# An antibody Fv against a TrmB N-terminal domain protein

The starting design was an antibody Fv that sat across a helix and the adjoining loop of its target, a transcription regulator TrmB N-terminal domain-containing protein from Nitrososphaerota.

Target sequence: MVSLHEVEDIMVSELNVSKEEVKIYILLLNKGKMSKTEIVYEIGLDIQVLEKAVTGLIEKGTCIEIYGKYEALNPRFAITNMYKMMCYTNNLEVKRNKTVDQLATLLEKPYEDARTK

Starting design: VH: EVQLQESGPSLVKPSQTLSLTCSVTGDSVTSRRWSWIRKFPGNKLEYMGYINYDGTTGYHPSLKSRISITRDTSKNQHYLQLSSVTTEDTATYYCANGLGDYWGEGTLVTVSA VL: DIVLTQSPATLSVTPGDSVSLSCRASQSVGEHLHWYQQKSHESPRLLIKYATTLESGIPSRFSGSGSGTDFTLSINSVETEDFGMYFCQQVSLEIPTFGGGTKLEIK

Structure prediction before any mutation:
Amino acid sequence: MVSLHEVEDIMVSELNVSKEEVKIYILLLNKGKMSKTEIVYEIGLDIQVLEKAVTGLIEKGTCIEIYGKYEALNPRFAITNMYKMMCYTNNLEVKRNKTVDQLATLLEKPYEDARTK
Amino acid sequence: EVQLQESGPSLVKPSQTLSLTCSVTGDSVTSRRWSWIRKFPGNKLEYMGYINYDGTTGYHPSLKSRISITRDTSKNQHYLQLSSVTTEDTATYYCANGLGDYWGEGTLVTVSA
Amino acid sequence: DIVLTQSPATLSVTPGDSVSLSCRASQSVGEHLHWYQQKSHESPRLLIKYATTLESGIPSRFSGSGSGTDFTLSINSVETEDFGMYFCQQVSLEIPTFGGGTKLEIK
């Protein structure tokens, strides 16, 4: 069973996403909407690193930007989209993936909790 | 929910090193920027420094020669060390996240002979 | 270094009064200014981020305005729980700095 501690490492290793992309996605998942400035101050990212990472996340269909704020998409979609992009980039067949299912399930509750506040 | 708790000695002698621990629950110490701030007698606040998600640090220029902020990811803690303390370092010490919306309760440290 | 000068140093009011607290920066900080409240024996509490954005959970009687060098925290109809210290903080430079504070006290 994947633990929350392991989530970031597994996403980097299994889904072809950068460490920064993962940290931004998880932050948005837990906090809801955030501006670039808020994300920079909360994580301690360089602004150019942030710009690259959020662009990558949006291209993968994992977060959206509305009026200068960023928001994570539901992990059922976001984790699946990371996996599909990894498969596409590596010429791999998209199949049901147990790790993708476990990650999406694990992240669903924190995602929903942040939205009900 | 992120929670922060400072711990360490309440009394330190001049010339010694002040060592404080911030214990983080509800998040990983590697997920955010963490900061140390102190409040002097007379209600003056000073931002001391930070440790970023990747372990890089930044320090207030006046403290740079005597401050160290480190972390232990297995214990989910980060630490403040301030060397060569004087009575002017007597303050309440806080840890906080990068945005400053989560703060510990603070711990009073008195530097006295 | 960016020096933040808060005025007045002390503001004595009666509950129900509306007040404004000033923070002036020695050079422009754009909108990179936060406001904190600190009551006796409590940790600082973030009220306003980036000059004008109310932090989640903070009563709407608090508001922030200004940009550049001149900033104002307004409290519409002060309540008894509002008495305490108020600090501005610049977050424009790598190392934030705080203003000297304004003490809001009961008249």

Binder residues carry H: or L: for the heavy or light chain and are numbered sequentially along each, while target residues have no prefix. Every structure here, and every gain or loss in binding, was computed rather than measured.

The heavy chain gathered around target E42, with a salt bridge from H:R32 and hydrogen bonds from H:N97 and the backbones of H:R33 and H:L99. CDR-H2 covered the loop at G44, and CDR-H1 reached across to E8 and K23. The light chain met T37, E38 and Y41, on the same helix as E42. Each variant was made from the best design so far, the incumbent, and compared with it.

## CDR-H2 and the light-chain face

H:N52Y put an aromatic ring in place of a CDR-H2 asparagine that rested against target G44. Predicted binding was greatly reduced, and the variant could not be placed reliably on the target. A glycine lets a partner come very close to the backbone, so there may have been no room for the ring.

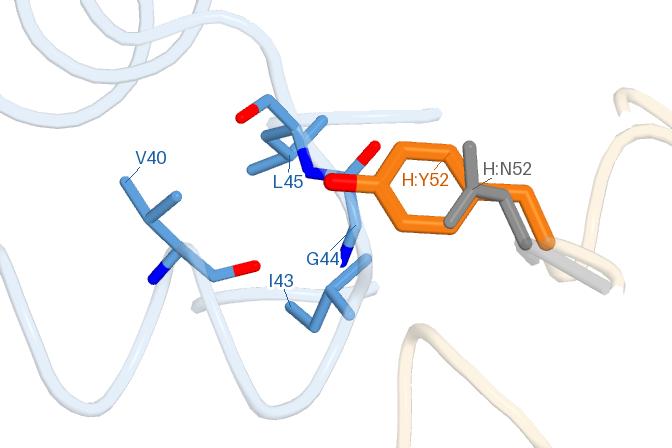
H:N52Y is laid onto the earlier pose beside target V40, I43, G44 and L45, with the old side chain gray, the new one orange and target residues blue. Here and below, any dashes link polar atoms that lie close in one sampled model; the text goes by what most predictions agree on, which may be fewer bonds.

L:Y50F removed the hydroxyl from a CDR-L2 tyrosine lying against target T37 and E38. Predicted binding improved, and this variant became the incumbent. The phenylalanine kept both contacts and also reached Y41, while across the interface H:T30 gained a hydrogen bond to K23. Without a polar tip to accommodate, the ring probably settled more closely against the helix.

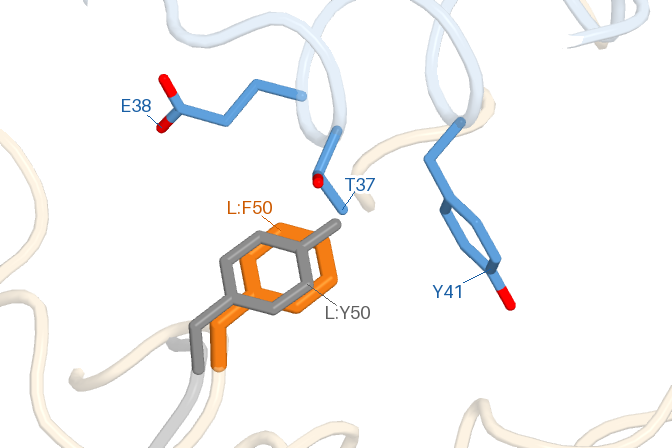
L:Y50F is shown with target T37, E38 and Y41.

L:V91G deleted a CDR-L3 side chain that pressed against target Y41. Predicted binding was much stronger, so the change was carried forward with L:Y50F. The glycine backbone hydrogen-bonded to Y41, as did L:H32 and L:H34 of CDR-L1, and L:H32 also packed against it. The valine had apparently been in the way, keeping the target tyrosine from polar partners that suited it better.

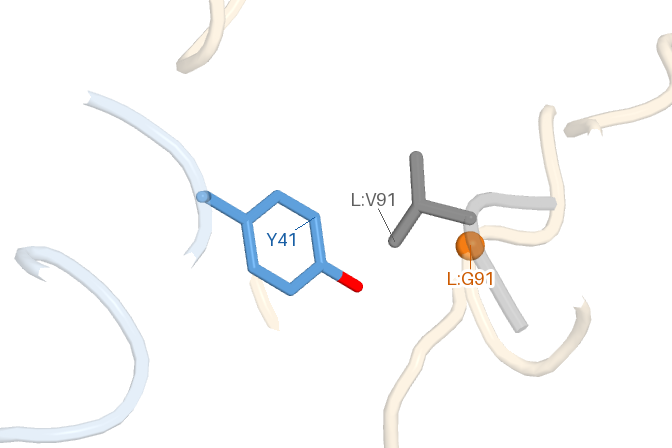
L:V91G is shown beside target Y41.

H:Y53D replaced a CDR-H2 tyrosine that lay against target E20, K23, I43, G44 and L45, hydrogen-bonded to E20 and paired its backbone with that of I43. The result was far weaker predicted binding, with no dependable pose. Aspartate is probably too short to cover this patch, and it could also bring a negative charge near E20.

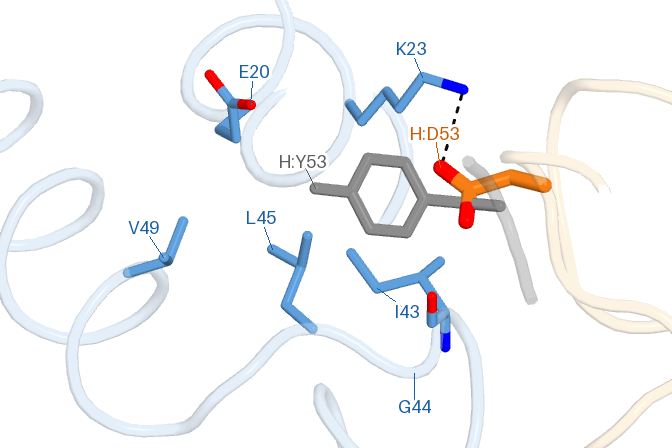
H:Y53D appears among target E20, K23, I43, G44, L45 and V49.

## CDR-H3 against the helix

H:L99F enlarged a leucine that touched target E38, Y41 and E42 and made a backbone hydrogen bond to E42. Predicted binding fell sharply. The ring still met Y41 and E42, but the E38 contact and the hydrogen bond were gone, as were the H:G98 backbone bond to E42 and the packing of H:N97 against it. The extra bulk seems to have pushed the loop out of its fit around the glutamate.

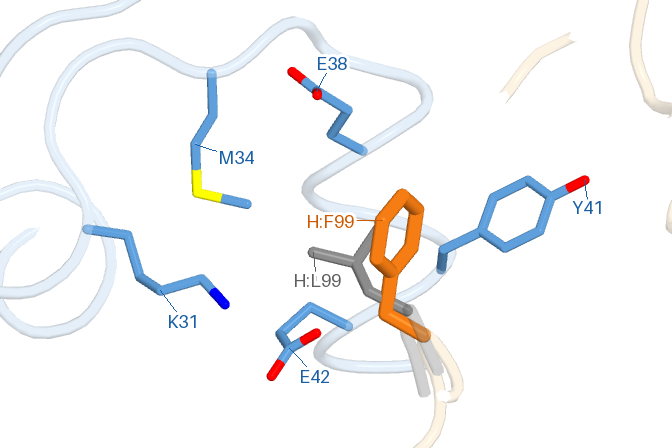
H:L99F is shown with target K31, M34, E38, Y41 and E42.

H:D101A neutralized an aspartate that formed a salt bridge with target K31 but also sat near the like charge of E42. This variant was predicted to bind much more weakly. Alanine only grazed K31, the H:G98 bond to E42 disappeared, and packing was lost between H:N97 and E42 and between H:L99 and E38. The salt bridge probably helped position the whole loop, which outweighed any repulsion.

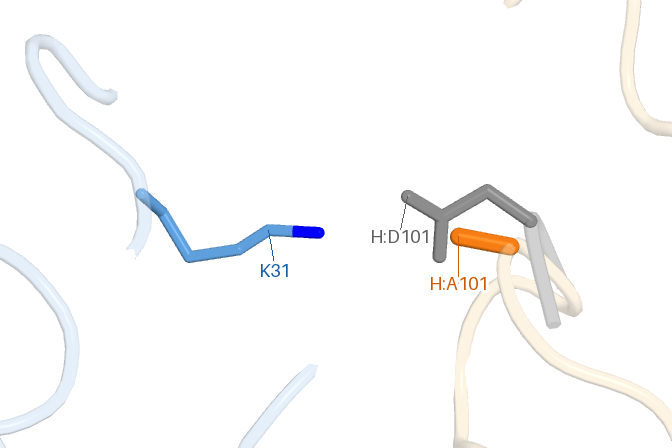
H:D101A is shown next to target K31.

H:G98T added a branched side chain to the glycine whose backbone hydrogen-bonded to target E42. Predicted binding was greatly reduced, and no convincing complex emerged. The loop may need either the close approach or the backbone angles that glycine allows.

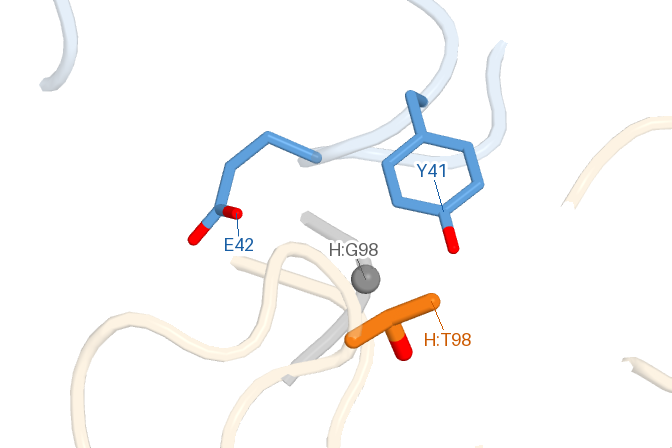
H:G98T appears beside target Y41 and E42.

## Around target G44, Y41 and E42

H:N52K placed a long, positive side chain where the asparagine met target G44. Predicted binding was far weaker than the incumbent's, and the pose was too uncertain to read. Since lysine and tyrosine fared alike despite their different chemistry, size is the simplest explanation.

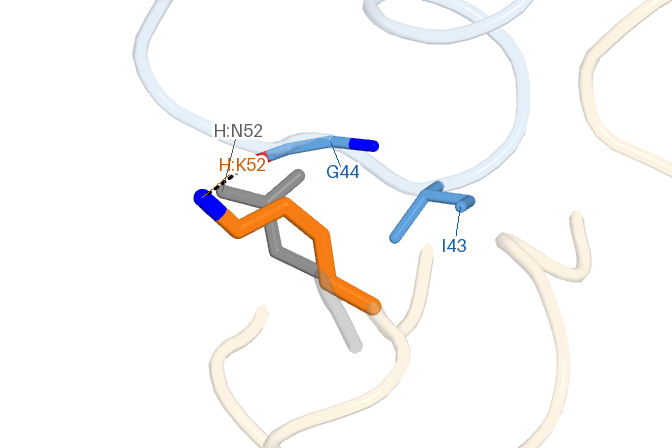
H:N52K is shown with target I43 and G44.

L:G91E put a glutamate at the glycine that hydrogen-bonded through its backbone to target Y41. A large reduction in predicted binding followed. The glutamate lay against Y41 and L:Q89 gained a hydrogen bond to it, but the backbone bond, the L:H32 contacts and the L:H34 hydrogen bond were lost. As with valine, a side chain here appeared to keep Y41 from the histidines.

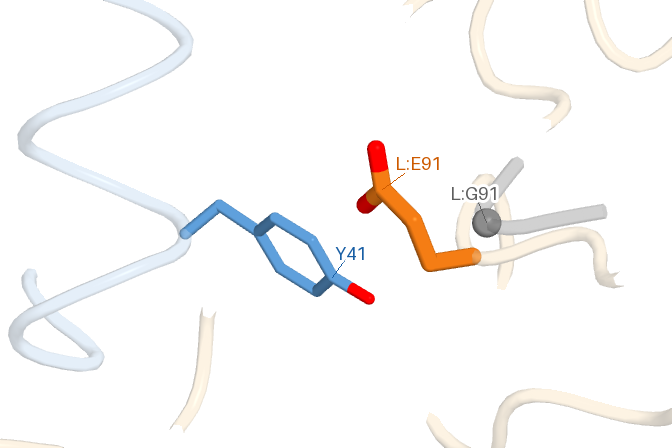
L:G91E is drawn with target Y41.

H:L99V shortened the leucine that spanned target E38, Y41 and E42. Predicted binding was reduced, though less than with phenylalanine. Valine kept its packing and backbone bond with E42 but no longer reached E38 or Y41, and H:G98 lost its bond to E42. It was probably too short to lie along the helix as leucine did.

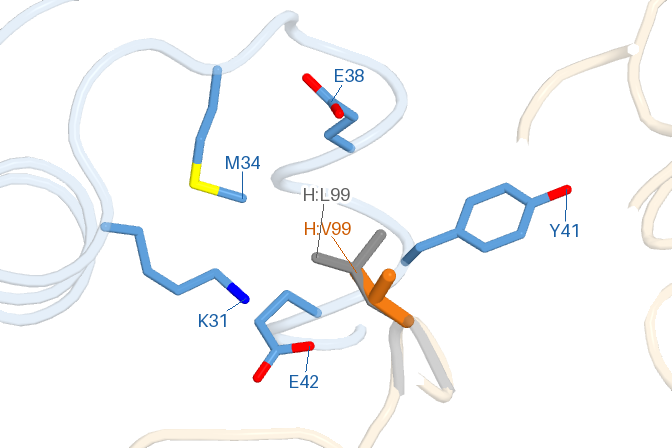
H:L99V appears with target K31, M34, E38, Y41 and E42.

H:R32G removed the CDR-H1 arginine that lay against target E42 and formed a salt bridge with it. Predicted binding dropped steeply, leaving no trustworthy pose. The change took away the positive partner of a closely surrounded carboxylate, and glycine may also have loosened the loop. This variant could not separate the two effects.

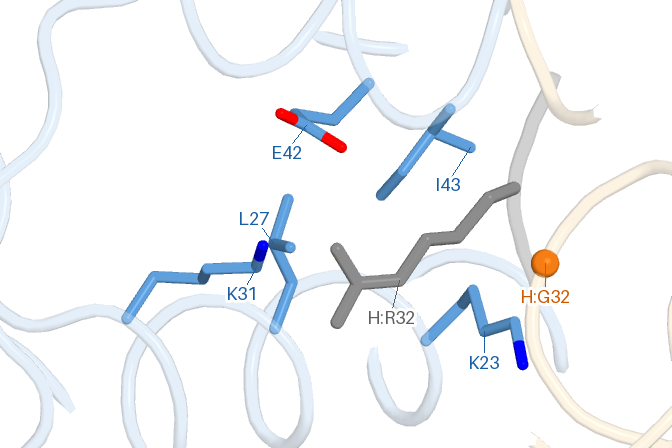
H:R32G is shown among target K23, L27, K31, E42 and I43.

## The patch between target E20 and L45

H:Y53E exchanged the tyrosine covering this patch, and hydrogen-bonding to target E20, for glutamate. The variant had much weaker predicted binding. Glutamate formed a salt bridge with K23, touched K23 and I43, and hydrogen-bonded to the G44 backbone. However, the pose shifted, and hydrogen bonds were lost from H:T30 to K23, H:S31 to E8 and H:R33 to I43. A new charge pair was apparently no substitute for a broad ring that helped seat the heavy chain.

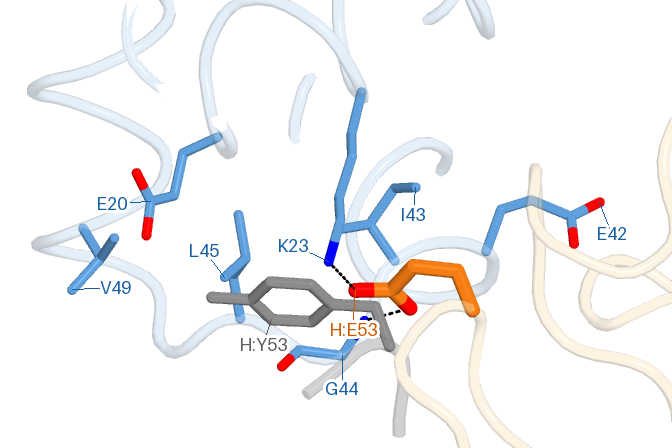
H:Y53E is shown with target E20, K23, I43, G44 and L45.

H:Y53Q put a neutral amide in place of the same ring and its contacts with target E20, K23 and I43 to L45. Predicted binding was again greatly reduced, and the Fv found no well-defined position. With an uncharged replacement also faring poorly, the missing ring explains the results at this position better than negative charge does.

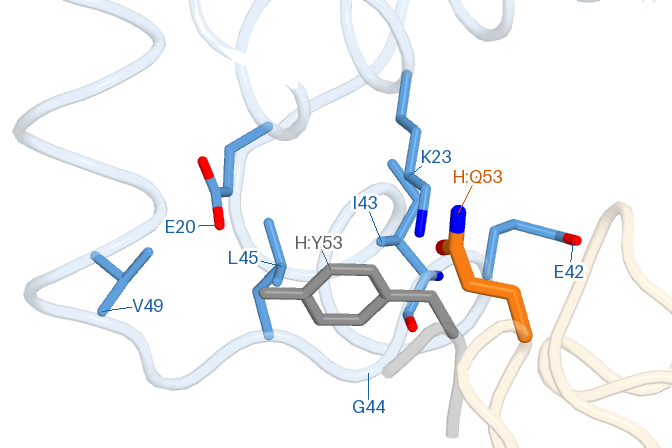
H:Y53Q appears among target E20, K23, I43, G44 and L45.

## The helix face and the rim at target E8

H:G98S gave a small polar side chain to the CDR-H3 glycine whose backbone bonded to target E42. Predicted binding was far weaker. Serine touched Y41 and hydrogen-bonded to its backbone, but the bond to E42 was gone, L:H32 let go of Y41, and H:L99 left E38. Taken with the threonine result, this suggested that even a small side chain disturbs the fit here.

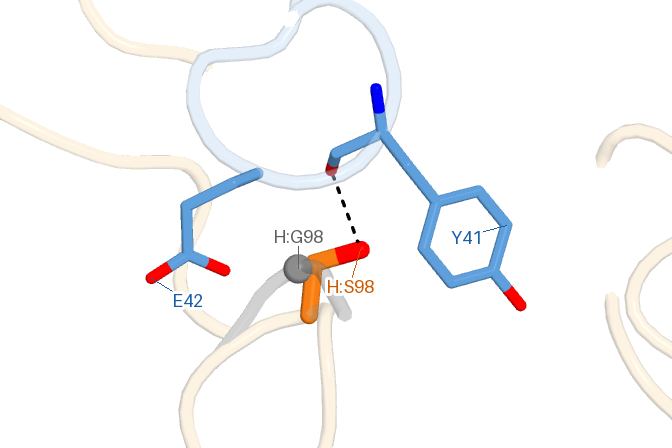
H:G98S is drawn beside target Y41 and E42.

H:L99D swapped the leucine over target E38, Y41 and E42 for an acid of similar shape. Predicted binding was reduced. Aspartate still touched E38 and E42 and kept the backbone bond, but it brought like charge close to E42 and lost Y41, as did the hydrogen bonds from L:H32 and L:H34. Both aspartate and valine retained the backbone bond that phenylalanine lost, which may be why they cost less.

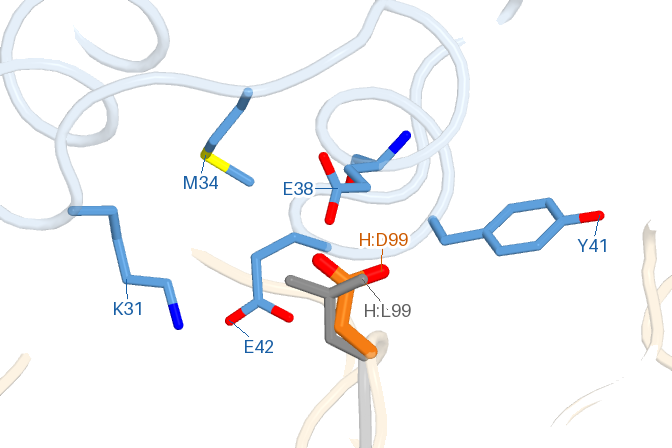
H:L99D is shown with target K31, M34, E38, Y41 and E42.

L:F50G stripped away the ring that lay on target T37, E38 and Y41. This greatly weakened predicted binding. Glycine made no lasting contact, and the rest of the interface rearranged. New contacts joined H:R33 to Y41, H:N52 to the G44 backbone and L:H32 to T37, while H:S31 lost its bond to E8, H:Y53 its packing with E20 and H:N97 its packing with E42. The ring likely helped brace the whole Fv against the helix.

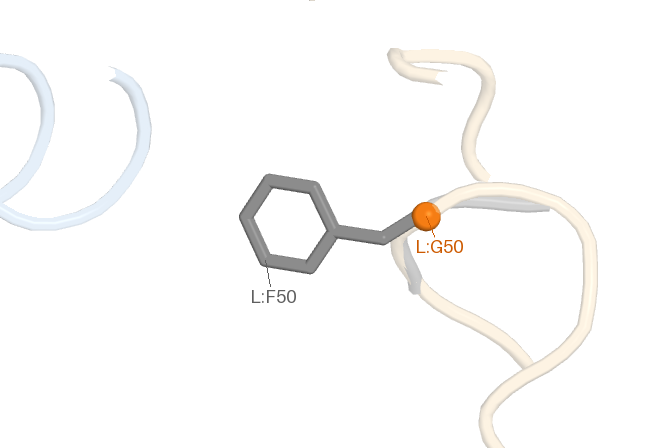
L:F50G is shown with the old binder laid onto the new pose and no target residue near enough to draw.

H:S31T added a methyl group to the CDR-H1 serine that hydrogen-bonded to target E8. Predicted binding was weaker. Threonine only brushed E8, K23 and I43, and H:R33 lost its backbone pairing with I43, although H:N52 gained a bond to the G44 backbone. The branch may have turned the hydroxyl away from E8.

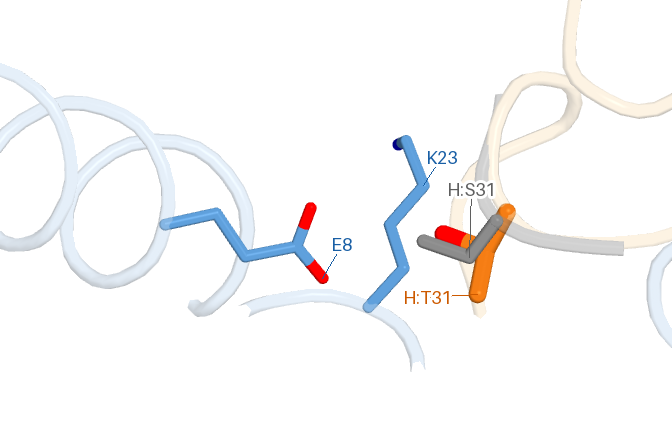
H:S31T appears with target E8 and K23.

L:F50Y restored the hydroxyl to the ring touching target T37, E38 and Y41, this time with L:G91 present. Predicted binding was much reduced. Tyrosine kept T37 and E38 but lost Y41, and the L:H32 contacts and L:H34 hydrogen bond to Y41 went too. Restoring the hydroxyl seemed to cost more than its removal had first gained, which suggests that the histidines needed both L:F50 and L:G91 to hydrogen-bond to Y41.

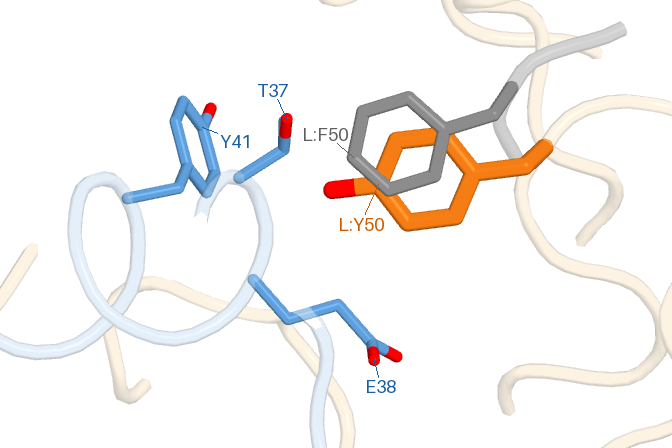
L:F50Y is shown with target T37, E38 and Y41.

## The whole interface

The best design overall was L:Y50F/L:V91G, with the heavy chain unchanged. Its predicted binding was much stronger than that of the starting design, and its interface was modelled with confidence.

Final design: VH: EVQLQESGPSLVKPSQTLSLTCSVTGDSVTSRRWSWIRKFPGNKLEYMGYINYDGTTGYHPSLKSRISITRDTSKNQHYLQLSSVTTEDTATYYCANGLGDYWGEGTLVTVSA VL: DIVLTQSPATLSVTPGDSVSLSCRASQSVGEHLHWYQQKSHESPRLLIKFATTLESGIPSRFSGSGSGTDFTLSINSVETEDFGMYFCQQGSLEIPTFGGGTKLEIK

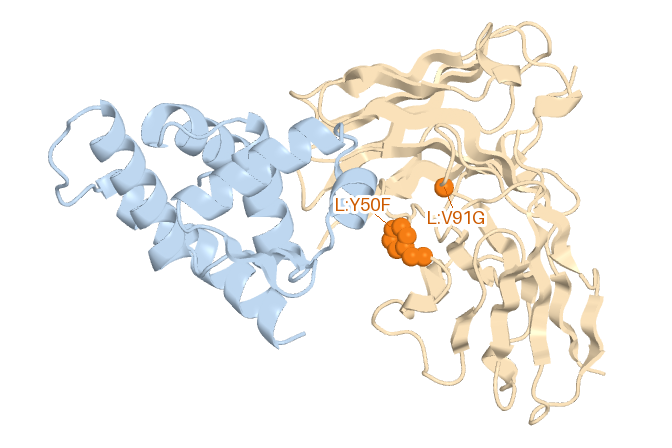
The whole final complex is shown with the target pale blue, the binder pale orange and the changed positions of L:Y50F/L:V91G as orange spheres.

The predictions favored a binder built around target Y41 and E42. For Y41, they favored a nonpolar ring at L:F50 and no side chain at L:G91, leaving L:H32 and L:H34 free to hydrogen-bond to it. For E42, they favored a positive partner at H:R32 and a closely fitted CDR-H3, with glycine at H:G98, a medium-sized aliphatic side chain at H:L99 and an acid at H:D101 to pair with target K31. Beyond that core, they preferred a broad aromatic at H:Y53, a compact residue at H:N52 against G44, and an unbranched hydroxyl side chain at H:S31 for E8.

The changes to avoid, by the same predictions, were added bulk where the binder came close to the target, a hydroxyl on L:F50, loss of the ring at L:F50 or H:Y53, a shorter or charged residue at H:L99, and removal of the salt bridges to E42 and K31. A new contact did not make up for disturbing its neighbours, and the largest predicted gain came from making room for one of the target's own side chains.